# Refining a nanobody against a BNR/Asp-box repeat protein

The target is a BNR/Asp-box repeat protein from Bacteroidota: MSKMIHYGSEMLRINEEKGTIEYSTNGGRIWSSRYTGSSAGEFLDLCPYGDELLAVTTKGIYYSTNGGRTWSSRYTGSSTGEIESLKDNGSELLATTSKGLYYSKNAGRTWSKRS

The starting binder is a nanobody, numbered sequentially along its chain: QVQLQESGGGLVQAGGSLRLSCAASERISLGAAMGWFRQGPGKEREFAAAIKWHFGTTYYADSVKGRFTISRDNDKNTVYLQMNSLKPDDTAVYYCAAARLPRPGYYNRADAYDYWGQGTQVTVSS

Predicted structure:
Amino acid sequence: MSKMIHYGSEMLRINEEKGTIEYSTNGGRIWSSRYTGSSAGEFLDLCPYGDELLAVTTKGIYYSTNGGRTWSSRYTGSSTGEIESLKDNGSELLATTSKGLYYSKNAGRTWSKRS
Amino acid sequence: QVQLQESGGGLVQAGGSLRLSCAASERISLGAAMGWFRQGPGKEREFAAAIKWHFGTTYYADSVKGRFTISRDNDKNTVYLQMNSLKPDDTAVYYCAAARLPRPGYYNRADAYDYWGQGTQVTVSS
């Protein structure tokens, strides 16, 4: 299994074996498919951020405004290197990448290296 | 280009064990998969085992499940295949393979893999 988060009244997780995002309304006892599409690439991380749900994928960063039901691209640039994970530290969005730690002040639209 | 270097093949008696290694010349990607395929005498090439790099999810052919274990060492860009309780039917050339961006559900298909090693012979005598 892989990344799992609490999101509103649900739990969400990445099911790497099926290539899906799943949800649970009963504390992780039963899981159902939420998203089975492949247009965003393969999901690597999930990160709630403000009113959005962000994802790291093999194509970059995607966002959802409806609990992961649909996804749109946010950042597909290569200047950060390969993005591995995201974290909301309360003031900035932080990305762990193959080139080090980056931050964004605009929800992942542009990125600067943390020196 | 990624280059794959296999090692660890050889001759072993039935019931014995071997450990295969496959080193990649560079880190492939977080979404990558690496795996092993095998081709026995007079047989078609078949899937044996694969591992997804990021979360470490493993996949096995039914014929080797419970006997073979695939693992990885992130720091060495290396995948291992521990083969226990070997049978004469396990005699084959074992190929290491890697896919940079495999599609989910395709890890047991040879056409999903972009890079291949030369193969290493495993011979299991009765």
């Amino acid at each position: 299994m892989s990344k799992m988060i609490h999101y509103g009244s649900e739990m969400l997780r990445i099911n790497e074996e099926k290539g899906t995002i799943e949800y649970s309304t009963n504390g992780g006892r039963i899981w159902s498919s939420r998203y089975t599409g492949s247009s965003a690439g393969e999901f690597l991380d999930l990160c709630p951020y403000g009113d959005e749900l962000l994802a790291v994928t093999t194509k970059g960063i995607y966002y959802s405004t409806n609990g992961g039901r649909t996804w749109s691209s946010r950042y597909t640039g290569s200047s950060t290197g390969e993005i591995e994970s995201l974290k909301d530290n309360g003031s900035e969005l932080l990305a762990t990448t193959s080139k080090g730690l980056y931050y964004s002040k605009n929800a992942g639209r542009t990125w600067s290296k943390r020196s | 280009q990624v280059q794959l270097q296999e090692s660890g093949g050889g001759l072993v008696q039935a019931g014995g064990s071997l450990r295969l290694s496959c080193a990649a010349s560079e880190r492939i990607s977080l979404g990558a998969a690496m795996g092993w395929f095998r081709q026995g005498p007079g047989k078609e090439r078949e899937f044996a085992a694969a591992i997804k790099w990021h979360f470490g999810t493993t996949y096995y052919a039914d014929s080797v499940k419970g006997r073979f274990t695939i693992s990885r060492d992130n720091d060495k860009n290396t995948v291992y295949l521990q083969m226990n309780s070997l049978k004469p039917d396990d005699t084959a050339v074992y190929y290491c393979a890697a896919a940079r961006l495999p599609r989910p559900g395709y890890y047991n298909r040879a056409d999903a893999y972009d890079y291949w090693g030369q193969g290493t012979q495993v011979t299991v005598s009765s």

All structures and binding outcomes here are computed predictions rather than measurements.

## F55P/Y59L

Is the F55P/Y59L variant predicted to be a better binder than the starting design? No, it is predicted to be worse, so the start remains the running best.

In the binder's CDR2 loop, Phe55 rests against target Ser2, Lys3, Glu16 and Leu44, while Tyr59 lies against target Glu17. The variant cannot be placed reliably, so its contacts are unknown. Losing both aromatic rings probably costs packing surface, and proline may also distort the loop.

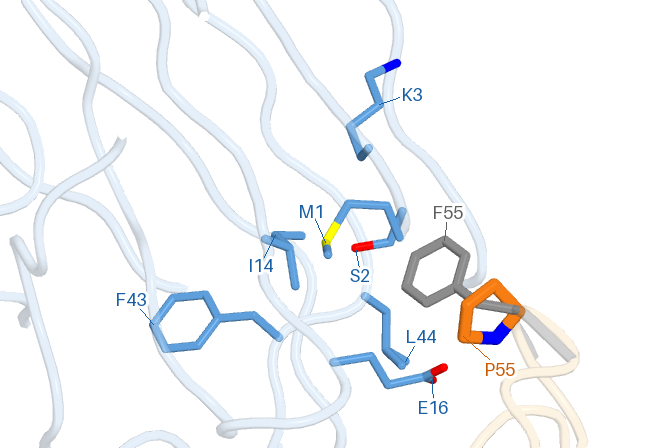
F55P laid onto the earlier design's pose, with the old side chain gray, the new one orange, and target residues including Lys3, Glu16 and Leu44 blue. In every panel, a dashed line is a polar contact in that particular model; the text goes by what most predictions agree on, which may be fewer bonds.

## L30N/Y59F

How does L30N/Y59F compare with the running best? It probably outperforms it by a wide margin, and both changes are carried forward.

In CDR1, Leu30 touches target Leu44, Glu82 and Glu84, and its backbone hydrogen-bonds to Glu82. Asn30 keeps all but the Glu84 contact and adds a hydrogen bond to the backbone of target Ile83. Binder Phe59 still meets target Glu17 without the hydroxyl. Elsewhere, binder His54 gains packing against target Glu84, and binder Lys52 loses its packing against target Glu16.

A neutral amide can bond to exposed backbone without bringing charge into an acidic patch. That is a plausible explanation, though Y59F may share the credit.

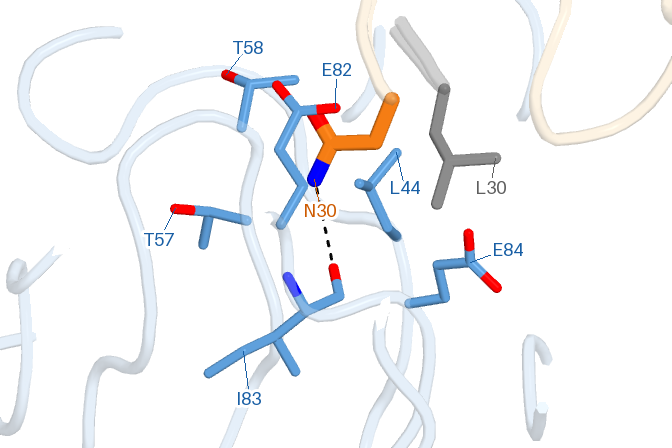
L30N beside target Leu44, Glu82, Ile83 and Glu84.

## R27E/S29E/L101K

Should R27E/S29E/L101K be expected to gain binding? No, it is predicted to lose a great deal, and it is set aside.

In the running best, Arg27 of CDR1 forms salt bridges with target Glu82 and Glu84 and leans on target Ser98. Binder Ser29 grazes Glu82, and Leu101 of CDR3 sits against target Thr58. No dependable arrangement emerges for the variant, but putting two carboxylates opposite these glutamates likely turns attraction into repulsion. The lysine's part cannot be separated out.

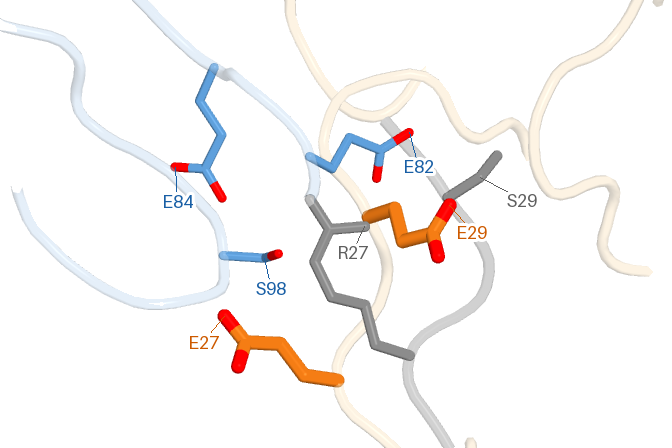
R27E and S29E with target Glu82, Glu84 and Ser98.

## T57V/P104Y

Is T57V/P104Y predicted to make the better binder here? Yes, it is predicted to be better, and it becomes the running best.

In CDR2, binder Thr57 hydrogen-bonds to target Glu16. Valine, similar in shape but nonpolar, trades that bond for packing against target Glu16 and Glu17. In CDR3, Pro104 contacts target Lys18 and Glu42, whereas Tyr104 lies against Glu17 and Lys18. Glutamate and lysine have hydrocarbon stems beneath their charged tips, and either new side chain may cover those stems better.

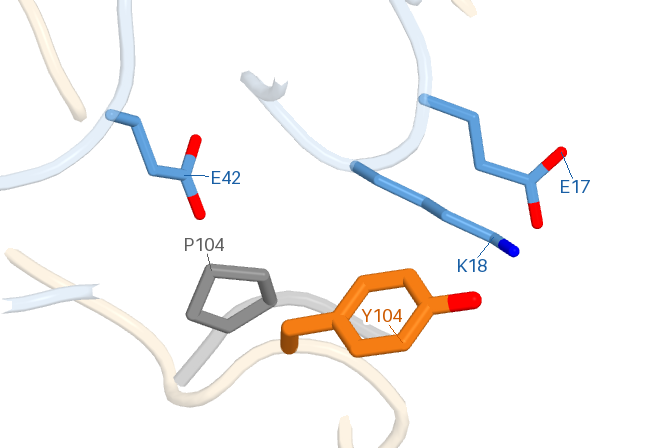
P104Y near target Glu17, Lys18 and Glu42.

## R27K/L101V/Y107N

How does R27K/L101V/Y107N affect this binder? It probably underperforms the running best, which stays in place.

Binder Lys27 keeps the positive charge but loses arginine's salt bridges, only brushing target Glu84 and Ser98. In CDR3, the shorter Val101 scarcely reaches target Thr58, and Asn107 gives up tyrosine's faint contact with target Glu17 and Glu42. Arginine's broad guanidinium group seems better suited than lysine's amine to spanning two glutamates, although any of these losses could contribute.

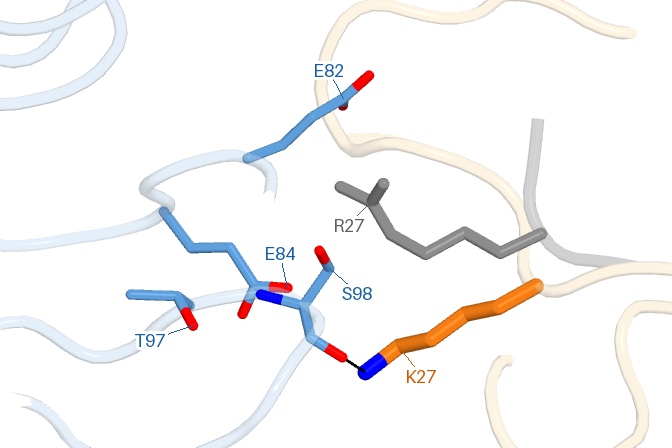
R27K with target Glu82, Glu84, Thr97 and Ser98.

## S29G/N30Y

Should S29G/N30Y count as a gain in binding? No, the predicted loss is large, and neither change is kept.

Binder Asn30 nestles among target Leu44, Thr58 and Glu82, with hydrogen bonds to Glu82 and Ile83. Tyr30 exchanges all of this for contact with target Glu84, and binder Arg27 comes away from target Ser98. Binder Gly29 skims Glu82 much as serine does. The ring is probably too bulky for asparagine's niche, and glycine may loosen the loop.

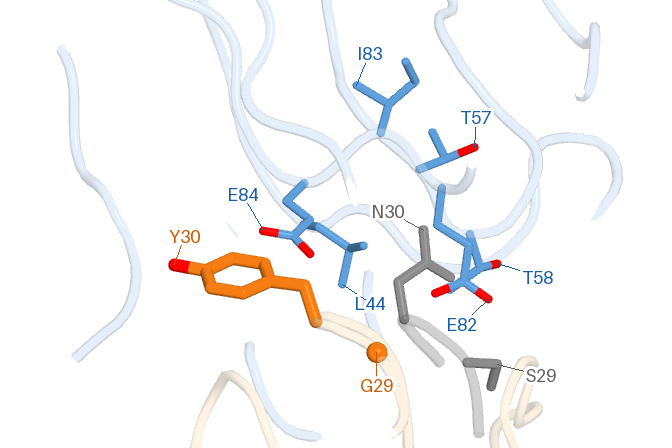
N30Y and S29G near target Leu44, Thr58, Glu82, Ile83 and Glu84.

## K52H/H54Y

Is the K52H/H54Y variant predicted to bind better? No, it is predicted to be far worse, and the running best stands.

Both original CDR2 residues make polar contacts. Lys52 pairs with target Glu42 and hydrogen-bonds to the backbone of target Glu17, while His54 rests on target Leu44 and bonds to its backbone. The variant's position is uncertain. A shorter, mostly neutral histidine at 52 would likely lose the salt bridge, and tyrosine at 54 may be too long to preserve the backbone bond.

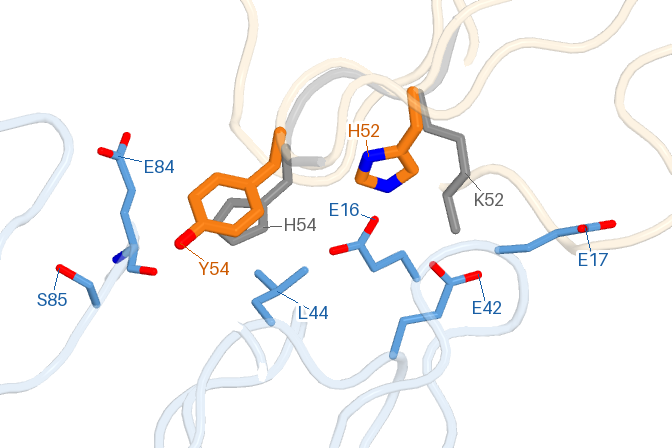
H54Y and K52H laid onto the earlier design's pose, with target Glu16, Glu17, Glu42 and Leu44.

## K52R/H54Y/V57T

How does K52R/H54Y/V57T fare against the running best? It probably falls far short, and it is dropped.

Arginine preserves the charge that binder Lys52 offers target Glu42, while threonine returns a hydroxyl to where binder Val57 meets target Glu16 and Glu17. Again, no trustworthy complex is obtained. H54Y appears in both this round and the previous one, which casts suspicion on losing histidine's bond to target Leu44, but it is not tested alone.

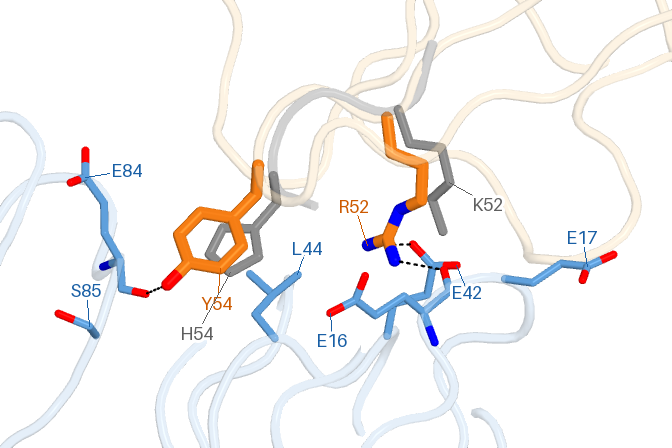
H54Y and K52R beside target Glu16, Glu17, Glu42 and Leu44.

## V57I/Y104H

Should V57I/Y104H be considered a gain-of-binding variant? No, its predicted binding falls sharply, so the running best is unchanged.

Binder Ile57, though larger than valine, keeps the contact with target Glu16 and loses Glu17. Binder His104 makes no lasting contact, where tyrosine covers target Glu17 and Lys18. Binder Arg27 also loses its salt bridge to target Glu82, suggesting that a poor fit here can shift how another loop sits.

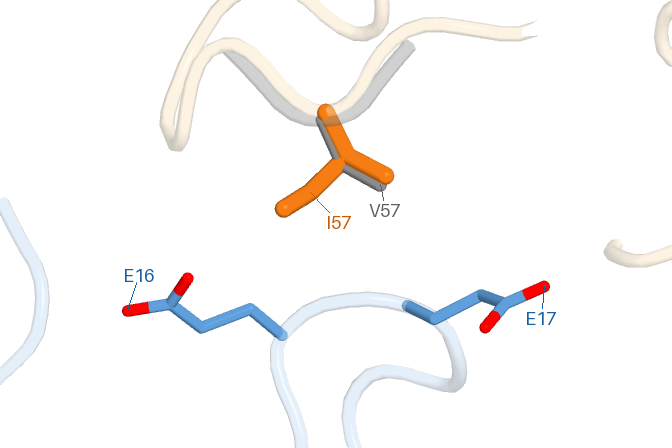
V57I with target Glu16 and Glu17.

## F55M/Y104H

Is F55M/Y104H predicted to give the stronger binder? No, it is predicted to be much weaker, and it is discarded.

Binder Phe55 lies among target Lys3, Ile14, Glu16 and Leu44, a partly hydrophobic patch, while binder Tyr104 covers target Glu17 and Lys18. The variant's contacts cannot be read with confidence. Flexible methionine may replace a flat ring poorly, but Y104H also features in the previous loss and could account for this one.

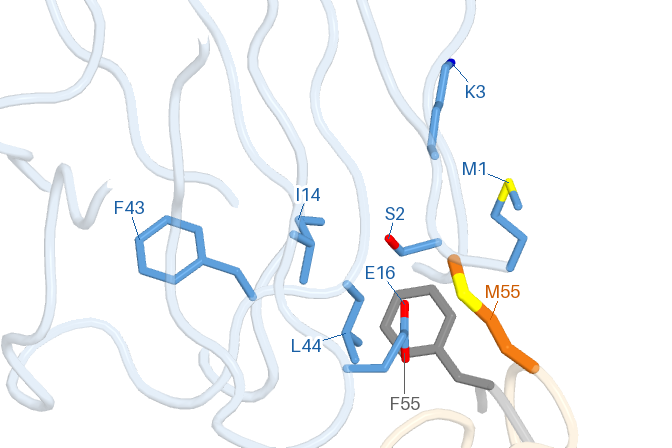
F55M among target Lys3, Ile14, Glu16 and Leu44.

## N30D/V57I/Y107E

What does N30D/V57I/Y107E do to this binder? It probably underperforms the running best by a long way, and it goes no further.

Binder Asp30 keeps its backbone bond to target Glu82, but its side chain cannot donate asparagine's hydrogen bond to target Ile83. It now sits against the like-charged target Glu84, and binder Arg27 loses its bridge to Glu82. Binder Ile57 again misses target Glu17, and binder Glu107 lacks even tyrosine's light contacts. A new backbone bond from binder Tyr104 to target Glu42 apparently cannot compensate. Repulsion at position 30 is a likely contributor.

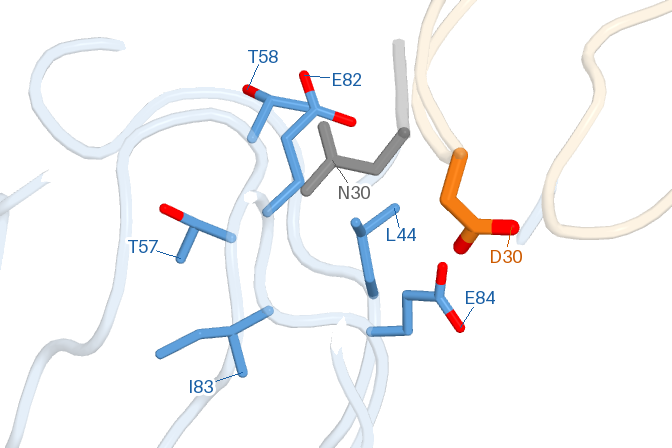
N30D beside target Glu82, Ile83 and Glu84.

## S29R/Y104L

Should we expect S29R/Y104L to gain binding? No, it is predicted to lose heavily, and the running best holds.

Where serine hardly reaches the target, binder Arg29 forms a salt bridge with target Glu84 and touches target Ser98. However, binder Arg27 loses its bridge to target Glu82, so the arginines may compete for one patch. Binder Leu104 contacts target Lys18 and Glu42, as proline does, and gives up Glu17. A new salt bridge has to be weighed against what disappears with it.

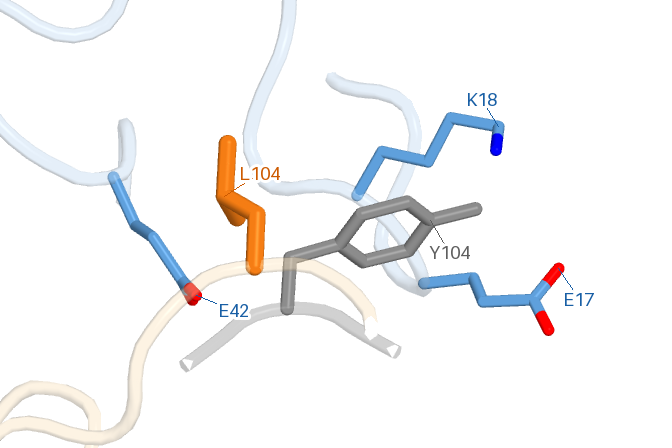
Y104L near target Glu17, Lys18 and Glu42.

## N30L/V57R

Is the N30L/V57R variant predicted to be the better binder? No, it is predicted to be far worse, and it is not retained.

Returning binder position 30 to leucine removes the amide that bonds to target Ile83. Arginine at binder position 57 might seem attractive beside target Glu16 and Glu17, but it may be too large for the place valine occupies. With no reliable model of this complex, both explanations remain inferences.

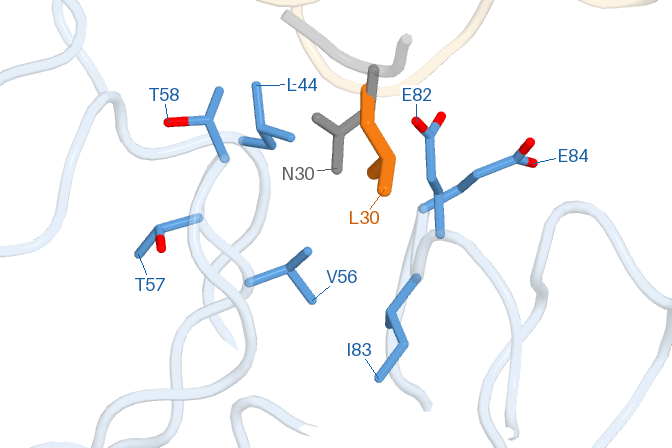
N30L with target Leu44, Thr58, Glu82 and Ile83.

## A33V/Y106E/N108G

How does A33V/Y106E/N108G measure up to the running best? It probably outperforms it, and all three changes are carried forward.

Position 33 in CDR1 and positions 106 and 108 in CDR3 have no persistent contact with the target before or after, so the contacts do not explain the gain. An effect on loop shape is possible.

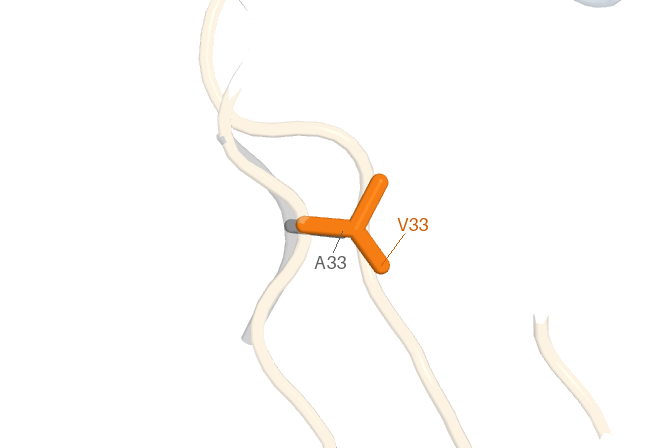
A33V, with no target residue close enough to be drawn.

## F59Y/L101W/P102G

Should F59Y/L101W/P102G be counted as gaining binding? No, it is predicted to lose binding, and the running best is kept.

With its hydroxyl restored, binder Tyr59 only grazes target Glu17, which phenylalanine meets more fully. In CDR3, Trp101 touches target Thr58 as leucine does, and Gly102 retains proline's faint contact with target Glu42. Binder Arg27 also loses its packing against target Glu82. Looser packing, added bulk or a more flexible loop could each be responsible.

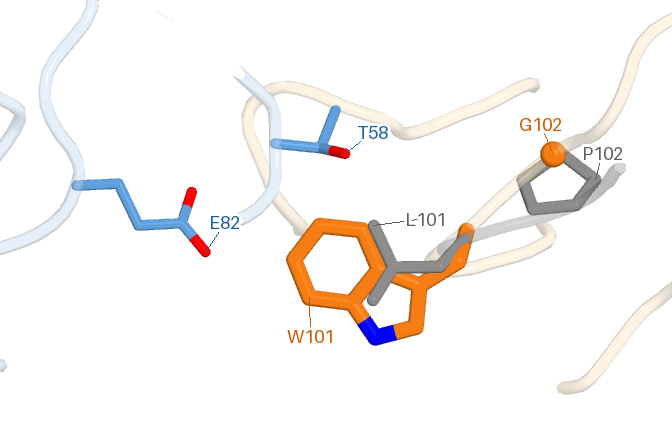
L101W and P102G with target Thr58 and Glu82.

## What this target wants from a binder

The overall best design carries L30N/A33V/T57V/Y59F/P104Y/Y106E/N108G. It is predicted to bind far better than the start, with a confidently modelled interface.

Its sequence is: QVQLQESGGGLVQAGGSLRLSCAASERISNGAVMGWFRQGPGKEREFAAAIKWHFGVTFYADSVKGRFTISRDNDKNTVYLQMNSLKPDDTAVYYCAAARLPRYGEYGRADAYDYWGQGTQVTVSS

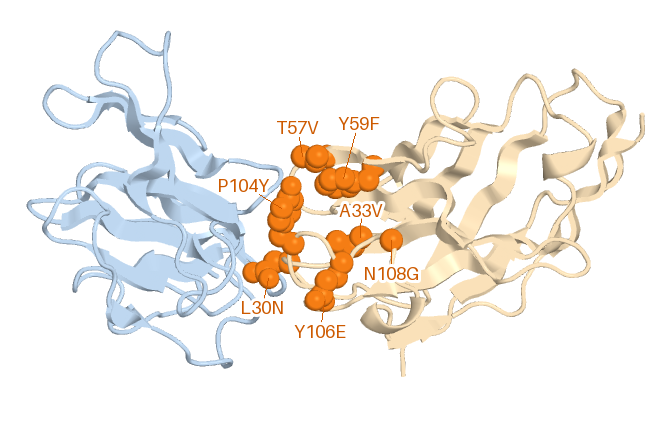
The whole final complex, with the target pale blue, the binder pale orange and side chains that differ from the start as orange spheres.

In CDR1, the predictions favor Arg27 to bridge target Glu82 and Glu84, and a small, neutral hydrogen-bond donor, Asn30, for the backbone of target Ile83. In CDR2, they favor Lys52 for target Glu42 and the backbone of Glu16 and Glu17, His54 for the backbone of target Leu44, and aromatic Phe55 against target Ile14 and Leu44. The binder's compact Val57 and aromatic Phe59 and Tyr104 cover the target's Glu16 to Lys18 stretch, while binder Leu101 supplies a nonpolar contact with target Thr58.

Because every round combines changes, these individual preferences are inferred. With that caution, the predictions favor avoiding negative charge opposite target Glu82 and Glu84, a second arginine near binder Arg27, bulky side chains at binder positions 30 and 57, smaller replacements for binder Tyr104, and disruption of the binder's Lys52, His54 and Phe55.